# Changing a nanobody against an immunity repressor

The target was an immunity repressor, possibly a single domain of it. The site comprised helical residues and adjoining loops, mixing charged side chains with nonpolar ones.

Target sequence: MTSRPTPSFAAWLTGEMRRVGYDPAERGGAARFARDTELNPAILSRLLRDKGTADIQTCRVLARRLGHTVPQVLAAAGLIAPDEADASPEPREYSRREHIAALVGDDPDAQEAVIALLRALKKWAS

Starting nanobody: QVQLVESGGGLVQAGGSLRLSCTASGRTFSILVMAWFRQAPGKEREFLATVFWDDGEAYYMDSVKGRFTISRDKGKNTVYLQMDSLKPEDTAVYYCTARSYSRPGEEYWGQGTQVTVSS

This is the structural model for those sequences.
């Protein structure tokens, strides 16, 4: 099985922008994206040409506007490995599920009953 | 593995409303965002709106802003698209999508639901 090469950040960013309706190849596409995200147009233009590196604030904007986590954007930029971008869902919730399973066993009905009680007491999400 | 099932499509007169639903089911899946796209015959697929699962923050394309509302119900693992003031040009197959917190670029798609707006 052959794996596909990892695209450059500019290629990745171009694809993600197109996915959400901002084609950089169209006249005004990148400018509309910069306006709607409040990114500096010159910074965006350089990123779309693989010139320079996105700072953390730019990565935060891109993550929210394109539907990614910040680590996922960092991985696309080559700043961390892709497996370093894999994030657990809310660690407190999973840790709580593990603790509940230790107390009541592997019975899913018993586990969900405890979780429902904790939610009713407003203790699950904290 | 995750399955996304859309419902709520159908035929509606121009000016009318529809509410689409999409439920995520399957093994444990930590939803980061869900989104709606559409594809009209002979046209490229079009992004419409996205909603973040944690806080419900939403983003819309200008073409539907003010007419369409995306929302989610975390308890039902369901995203909605409320479509008001429908126009014949809204006729398309509507797809929901989901991204998880894991694996950059991993994206799940539903099979789509047809929306037809008659003039």
């Amino acid at each position: 099985m052959t794996s596909r090469p990892t695209p450059s950040f500019a290629a990745w960013l171009t694809g993600e922008m197109r996915r959400v309706g901002y084609d950089p190849a169209e006249r005004g596409g990148a400018a509309r994206f910069a306006r709607d995200t409040e990114l500096n147009p010159a910074i965006l233009s350089r990123l779309l040409r693989d010139k320079g590196t996105a700072d953390i604030q730019t990565c935060r904007v891109l993550a929210r506007r394109l539907g990614h986590t910040v680590p996922q954007v960092l991985a696309a930029a080559g700043l961390i490995a892709p497996d370093e971008a894999d994030a657990s869902p809310e660690p407190r919730e999973y840790s709580r599920r593990e603790h509940i399973a230790a107390l009541v066993g592997d019975d899913p009905d018993a586990q969900e009953a405890v979780i429902a009680l904790l939610r009713a007491l407003k203790k699950w999400a904290s | 593995q995750v399955q996304l099932v859309e419902s709520g499509g159908g035929l509606v007169q121009a000016g009318g409303s529809l509410r689409l639903s999409c439920t995520a089911s399957g093994r444990t899946f930590s939803i980061l965002v869900m989104a709606w796209f559409r594809q009209a015959p002979g046209k490229e697929r079009e992004f419409l709106a996205t909603v973040f699962w944690d806080d419900g923050e939403a983003y819309y394309m200008d073409s539907v802003k003010g007419r369409f509302t995306i929302s989610r119900d975390k308890g039902k693992n369901t995203v909605y698209l409320q479509m008001d003031s429908l126009k014949p040009e809204d006729t398309a197959v509507y797809y929901c999508t989901a991204r998880s917190y894991s694996r950059p670029g991993e994206e799940y798609w539903g099979q789509g639901t047809q929306v037809t707006v008659s003039s």

All structures and binding outcomes here were computed, and none was measured. Residues are numbered sequentially along each chain, without an antibody numbering scheme. Each mutant was compared with the template, the best design up to that point. Residue numbers refer to the nanobody unless assigned to the target.

## Valine in place of Ser30, lysine of Leu32, tryptophan of Arg99, threonine of Pro104

Swapped into the template, these changes greatly impaired predicted binding, and no reliable pose emerged. Arg99, in CDR3, had formed a salt bridge with target Glu16 and hydrogen bonds to target Leu66, Gly67 and His68, a network tryptophan could hardly reproduce. Lys32 also put a charge where leucine had rested on target His68 and Thr69. The mutant was discarded.

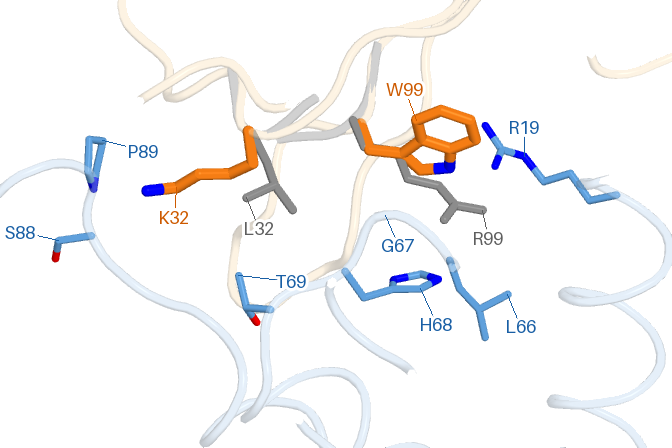
Trp99 and Lys32 are laid onto the template's pose near target Arg19 and Leu66 to Thr69, with old side chains gray, new ones orange and target residues blue. Only one of the repeated predictions is pictured each time, with dashes for its possible hydrogen bonds; the text counts only contacts that most of the models share.

## Arginine in place of Ser102, leucine of Pro104

With these CDR3 changes, the modelled association improved, and the mutant became the template. Proline had touched target Gln72 and Ala85; in a shifted pose, leucine lay against target Gln72, Ala75 and Ala76. Arg102, like the serine, only grazed the target. Leucine's fit against small nonpolar side chains was the likelier cause, though it was not tested alone.

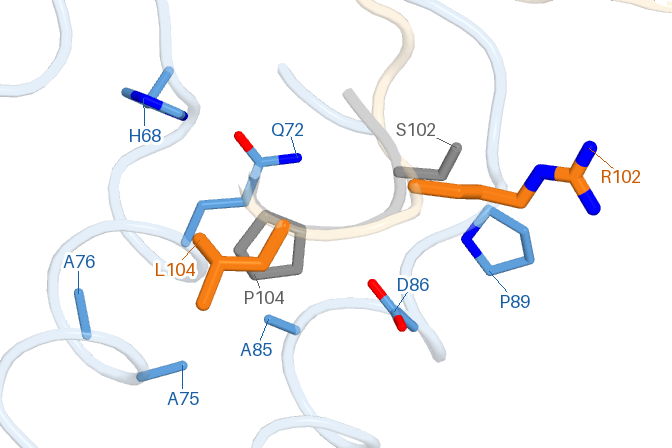
Leu104 and Arg102 are shown with target Gln72, Ala75, Ala76 and Asp86.

## Arginine in place of Phe52, glutamate of Asp54, aspartate of Glu57, arginine of Tyr101

This mutant was predicted to outbind the template and replaced it. The pose shifted again. In CDR2, Arg52 lay against target Arg64 as phenylalanine had, despite the like charge, and added a hydrogen bond to the target's His68 backbone. Asp57 kept the salt bridge to target Arg64, while Glu54 lost it. Arg52 and Arg101 also paired with target Asp109 and Glu112, respectively, but those bridges did not persist in later models and were an uncertain explanation.

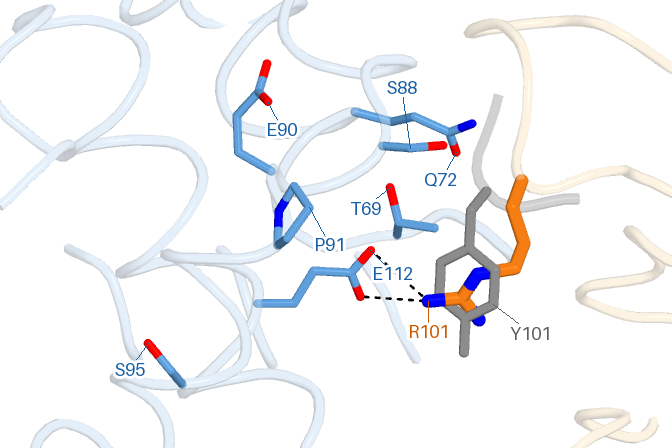
Arg101 is shown with target Thr69, Gln72 and Glu112.

## Glutamate in place of Arg101, isoleucine of Arg103

The prediction here was a large loss of affinity, with no dependable pose, so the template stood. Arg101 had bonded to target Gln72 through its backbone and bridged to target Glu112, while Arg103 made only glancing contact. Removing two positive charges and adding a negative one plausibly suited this acidic region poorly.

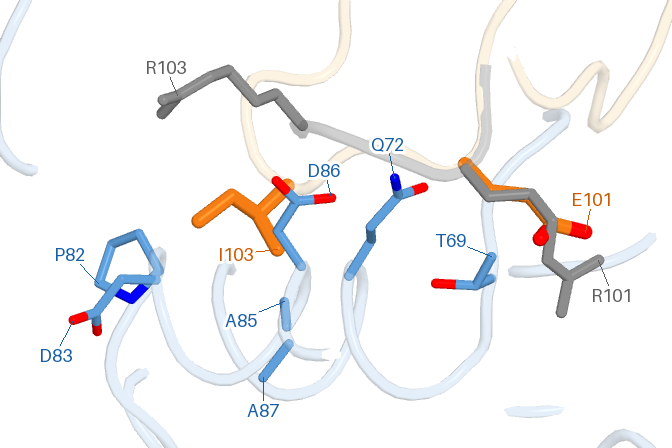
Glu101 and Ile103 are laid onto the template's pose near target Gln72, Asp83 and Asp86.

## Asparagine in place of Arg103, arginine of Leu104, methionine of Gly105, serine of Glu107

Taken together, these changes strongly disfavored predicted binding and were dropped. No convincing complex was found. Leu104 had by now settled among target Trp12, His68, Gln72 and Ala76, probably a poor setting for a charge, and serine could not replace Glu107's salt bridge to target Arg19.

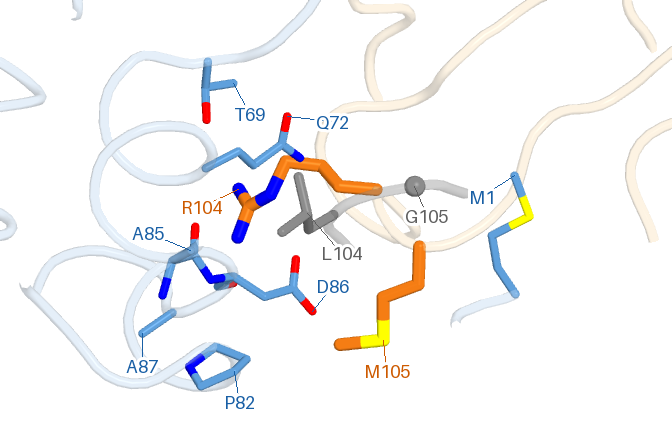
Arg104 and Met105 are laid onto the template's pose with target Thr69, Gln72 and Ala85.

## Isoleucine in place of Leu32, lysine of Arg99, phenylalanine of Leu104, leucine of Glu107

Carrying these changes, the nanobody was expected to attach far less firmly, and it could not be placed with confidence. Three changes looked conservative, but lysine offers fewer hydrogen-bonding groups than arginine, and isoleucine and phenylalanine differ from leucine in shape. Leu107 also removed the charge facing target Arg19. The template was retained.

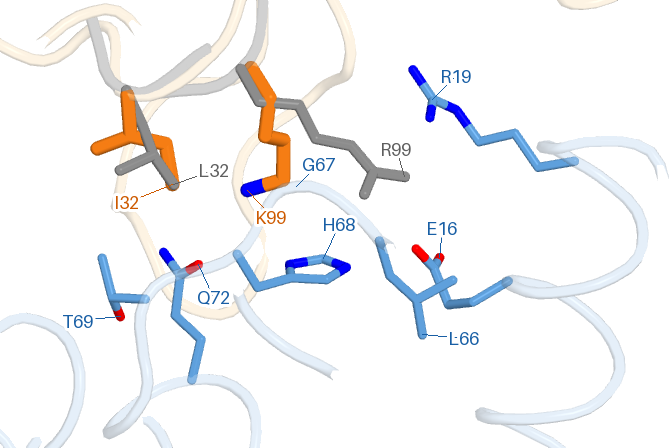
Lys99 and Ile32 are laid onto the template's pose near target Glu16, His68 and Thr69.

## Serine in place of Val33, tryptophan of Tyr59

Introduced into the template, this pair boosted predicted binding and was carried forward. Tyr59, in CDR2, had rested on target Arg65; the larger tryptophan ring also reached target Val20, Tyr22 and Thr37. Asp57 gained a salt bridge to target Arg65. Ser33 touched target Gly67 less than valine had, so the broader packing of tryptophan seemed the more probable source of the gain.

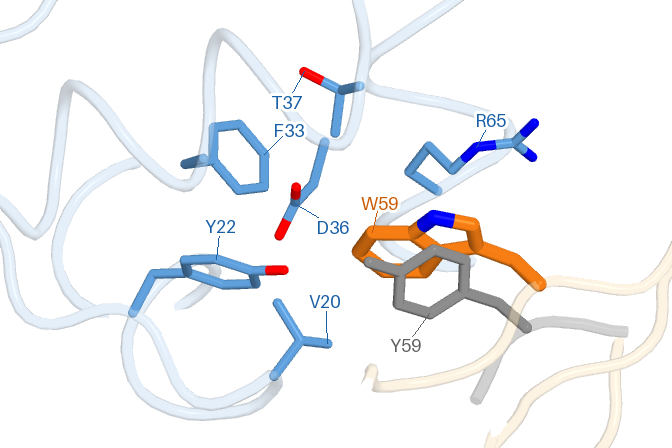
Trp59 is shown with target Val20, Tyr22, Thr37 and Arg65.

## Isoleucine in place of Asp55, histidine of Arg99

With these changes, the modelled association deteriorated sharply, leaving no trustworthy pose, and the template was kept. Isoleucine could not maintain Asp55's salt bridge to target Arg64. Histidine, shorter than arginine and mostly neutral, was unlikely to link target Glu16 with the target's His68 loop.

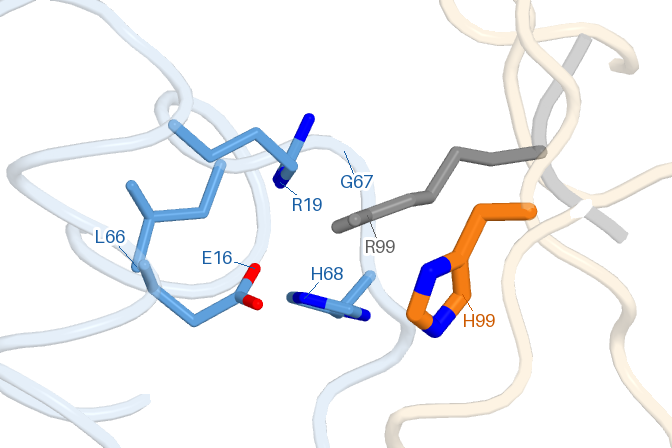
His99 is shown with target Glu16, Arg19 and Leu66 to His68.

## Glycine in place of Phe29 and of Arg99

This mutant was predicted to fall far short of the template and was set aside. Neither glycine made lasting contact, so Phe29's packing on target Glu90 vanished along with the Arg99 network. The bonds from Arg103 to target Gln72 and from Glu107 to target Arg19 also disappeared, suggesting that CDR3 had loosened more widely.

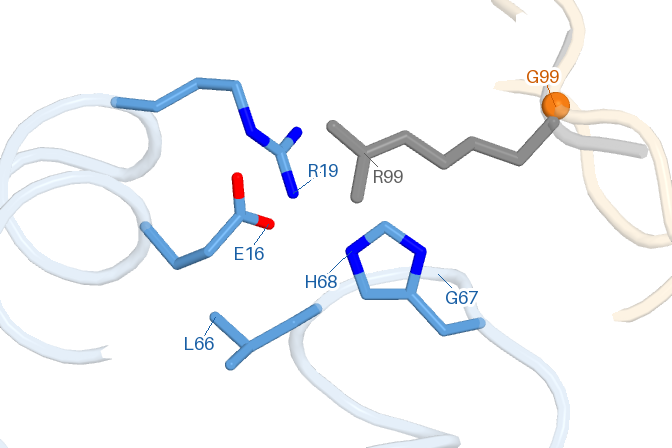
Gly99 is shown with target Glu16, Arg19 and Leu66 to His68.

## Glutamine in place of Ser100, leucine of Gly105

The computed result was a loss of affinity, and the template remained. Position 100 gave up its backbone hydrogen bond to target Gln72, as did Arg103, and Leu104 lost contact with target Trp12 and His68. The larger side chains formed no firm contacts of their own and may have distorted the loop.

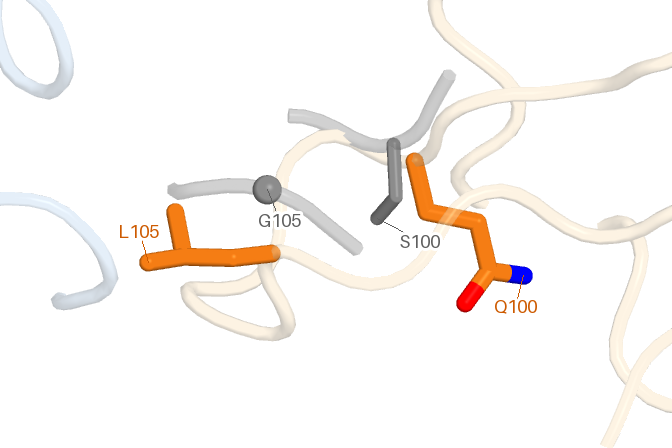
Leu105 and Gln100 are shown, with no target residue near enough to draw.

## Tyrosine in place of Phe29, serine of Arg52 and of Arg99, threonine of Ser100

As a group, these changes heavily disfavored predicted binding and were not kept. No reliable pose was obtained. The two arginines had hydrogen-bonded to the target backbone at Ala63, Leu66 and His68, and serine probably lacked the reach to do so.

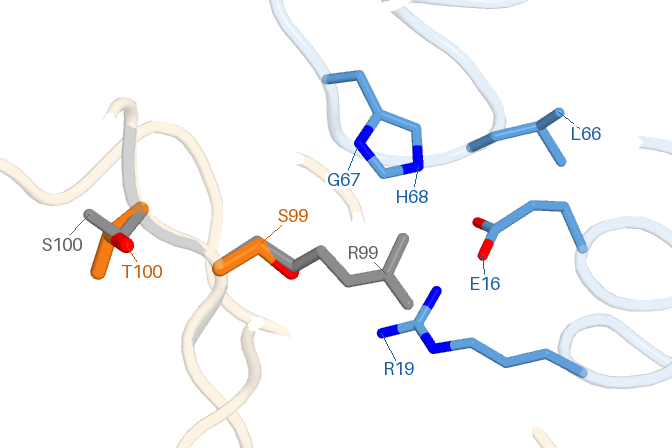
Ser99 and Thr100 are laid onto the template's pose near target Glu16, Arg19 and His68.

## Glutamine in place of Trp59, aspartate of Glu107

This mutant was expected to attach much less firmly and yielded no credible complex, so the template stayed. Glutamine lacked the broad ring that had covered target Val20, Tyr22, Thr37 and Arg65. Aspartate preserved the charge facing target Arg19 but was one carbon shorter. Either change could have been responsible.

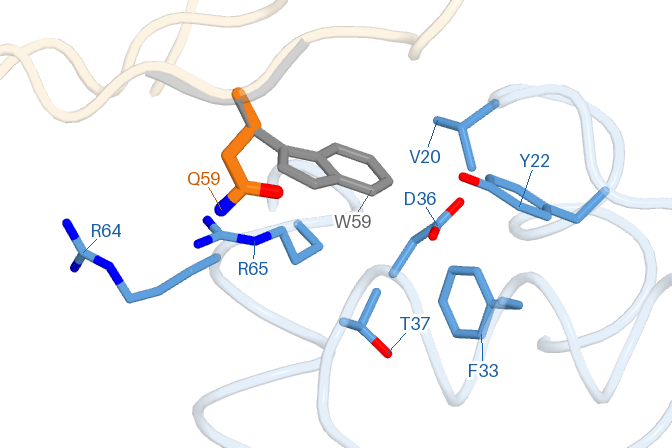
Gln59 is laid onto the template's pose among target Val20, Tyr22, Thr37 and Arg65.

## Arginine in place of Thr50, tyrosine of Arg101

Swapped into the template, these changes impaired predicted binding and were discarded. In a shifted pose, Arg50 packed against target Leu66 and Gly67, and the restored tyrosine against target Thr69, Glu90 and Pro91. However, Arg99 lost its packing on target Arg19 and Gly67, and Arg52 its bond to target Ala63. The new contacts apparently came at the expense of more useful ones.

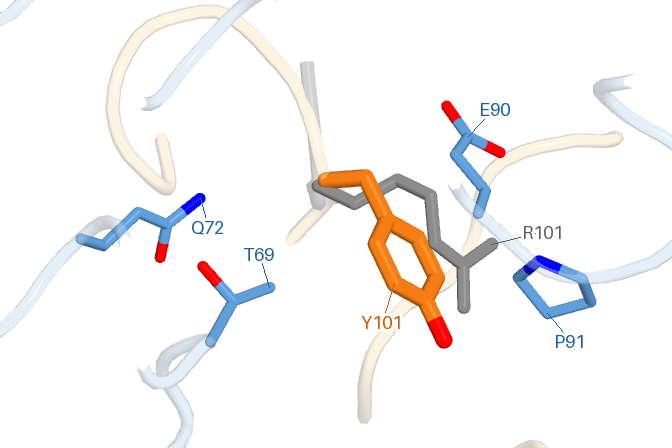
Tyr101 is shown with target Thr69, Gln72, Glu90 and Pro91, with the template laid onto the new pose.

## Phenylalanine in place of Arg99, threonine of Arg102

With this pair, the modelled association weakened greatly, no pose was dependable, and the template was unchanged. Arg102 had only brushed the target, so the likelier cause lay at position 99, where phenylalanine supplied neither charge nor side-chain hydrogen bonds.

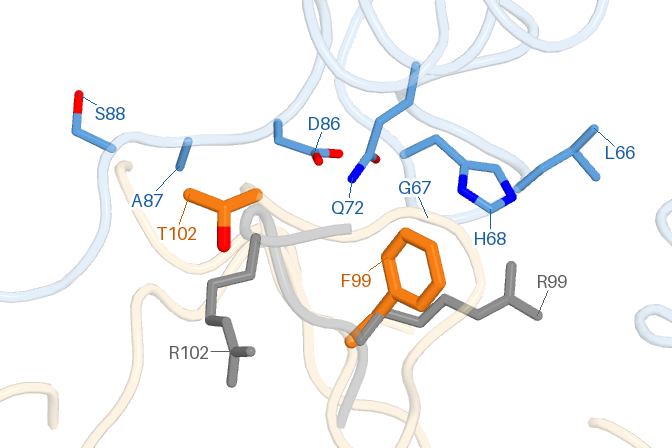
Phe99 and Thr102 are laid onto the template's pose near target His68, Gln72 and Asp86.

## Proline in place of Thr50, histidine of Gly105

This mutant was predicted to underperform the template by a wide margin and was dropped. Both positions made only slight contact before and after. Although Trp59 gained a hydrogen bond, Arg99 lost packing on target His68, Arg103 its bond to target Gln72, and Leu104 contact with target Trp12. Adding a proline and removing a glycine may have strained the backbone.

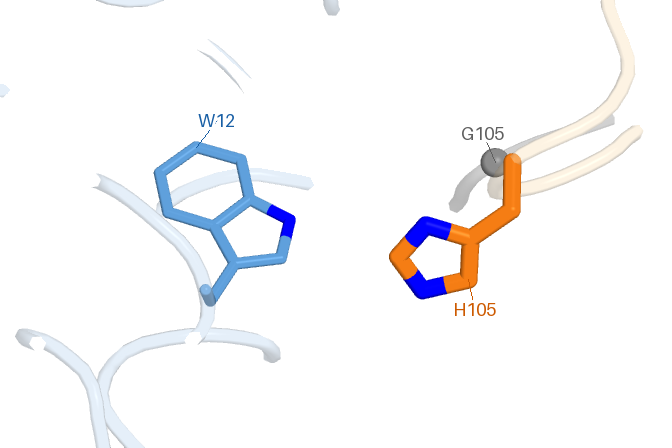
His105 is shown beside target Trp12.

## What this target wants from a binder

The best design was the mutant that introduced Ser33 and Trp59, retaining Arg52, Glu54, Asp57, Arg101, Arg102 and Leu104. Its interface was confidently modelled, and its predicted binding far exceeded that of the starting nanobody.

Final sequence: QVQLVESGGGLVQAGGSLRLSCTASGRTFSILSMAWFRQAPGKEREFLATVRWEDGDAWYMDSVKGRFTISRDKGKNTVYLQMDSLKPEDTAVYYCTARSRRRLGEEYWGQGTQVTVSS

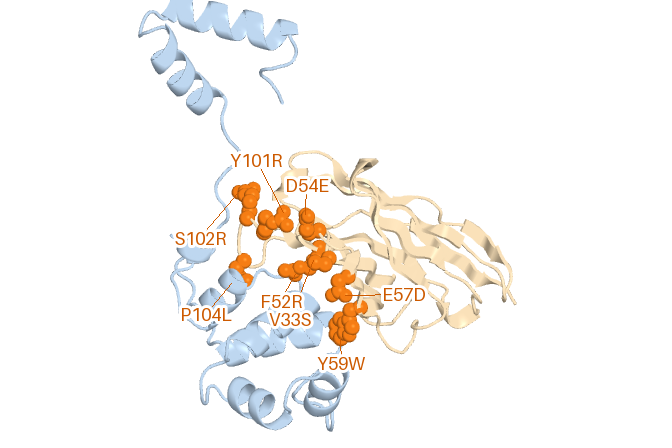
The final complex shows the target in pale blue and the nanobody in pale orange, with side chains that differ from the start as orange spheres.

Because changes always came in groups, the preferences at single positions are inferences. The predictions favored arginine at 99, linking target Glu16 to the target's His68 loop; every mutant lacking it fared far worse. They also favored a broad aromatic ring at 59 over target Val20 and Tyr22, and leucine at 104 against target Trp12 and Ala76.

Around these, the favored design used Asp55 and Asp57 against target Arg64 and Arg65, Glu107 against target Arg19, Arg52 to reach the target backbone, and Leu32 against target His68 and Thr69. The backbone at 100, 101 and 103 bonded to target Gln72.

The predictions argued against removing those salt bridges, placing a negative charge at 101, putting arginine or proline at 50, or enlarging Gly105, where even a barely contacting residue seemed to matter for the shape of the loop.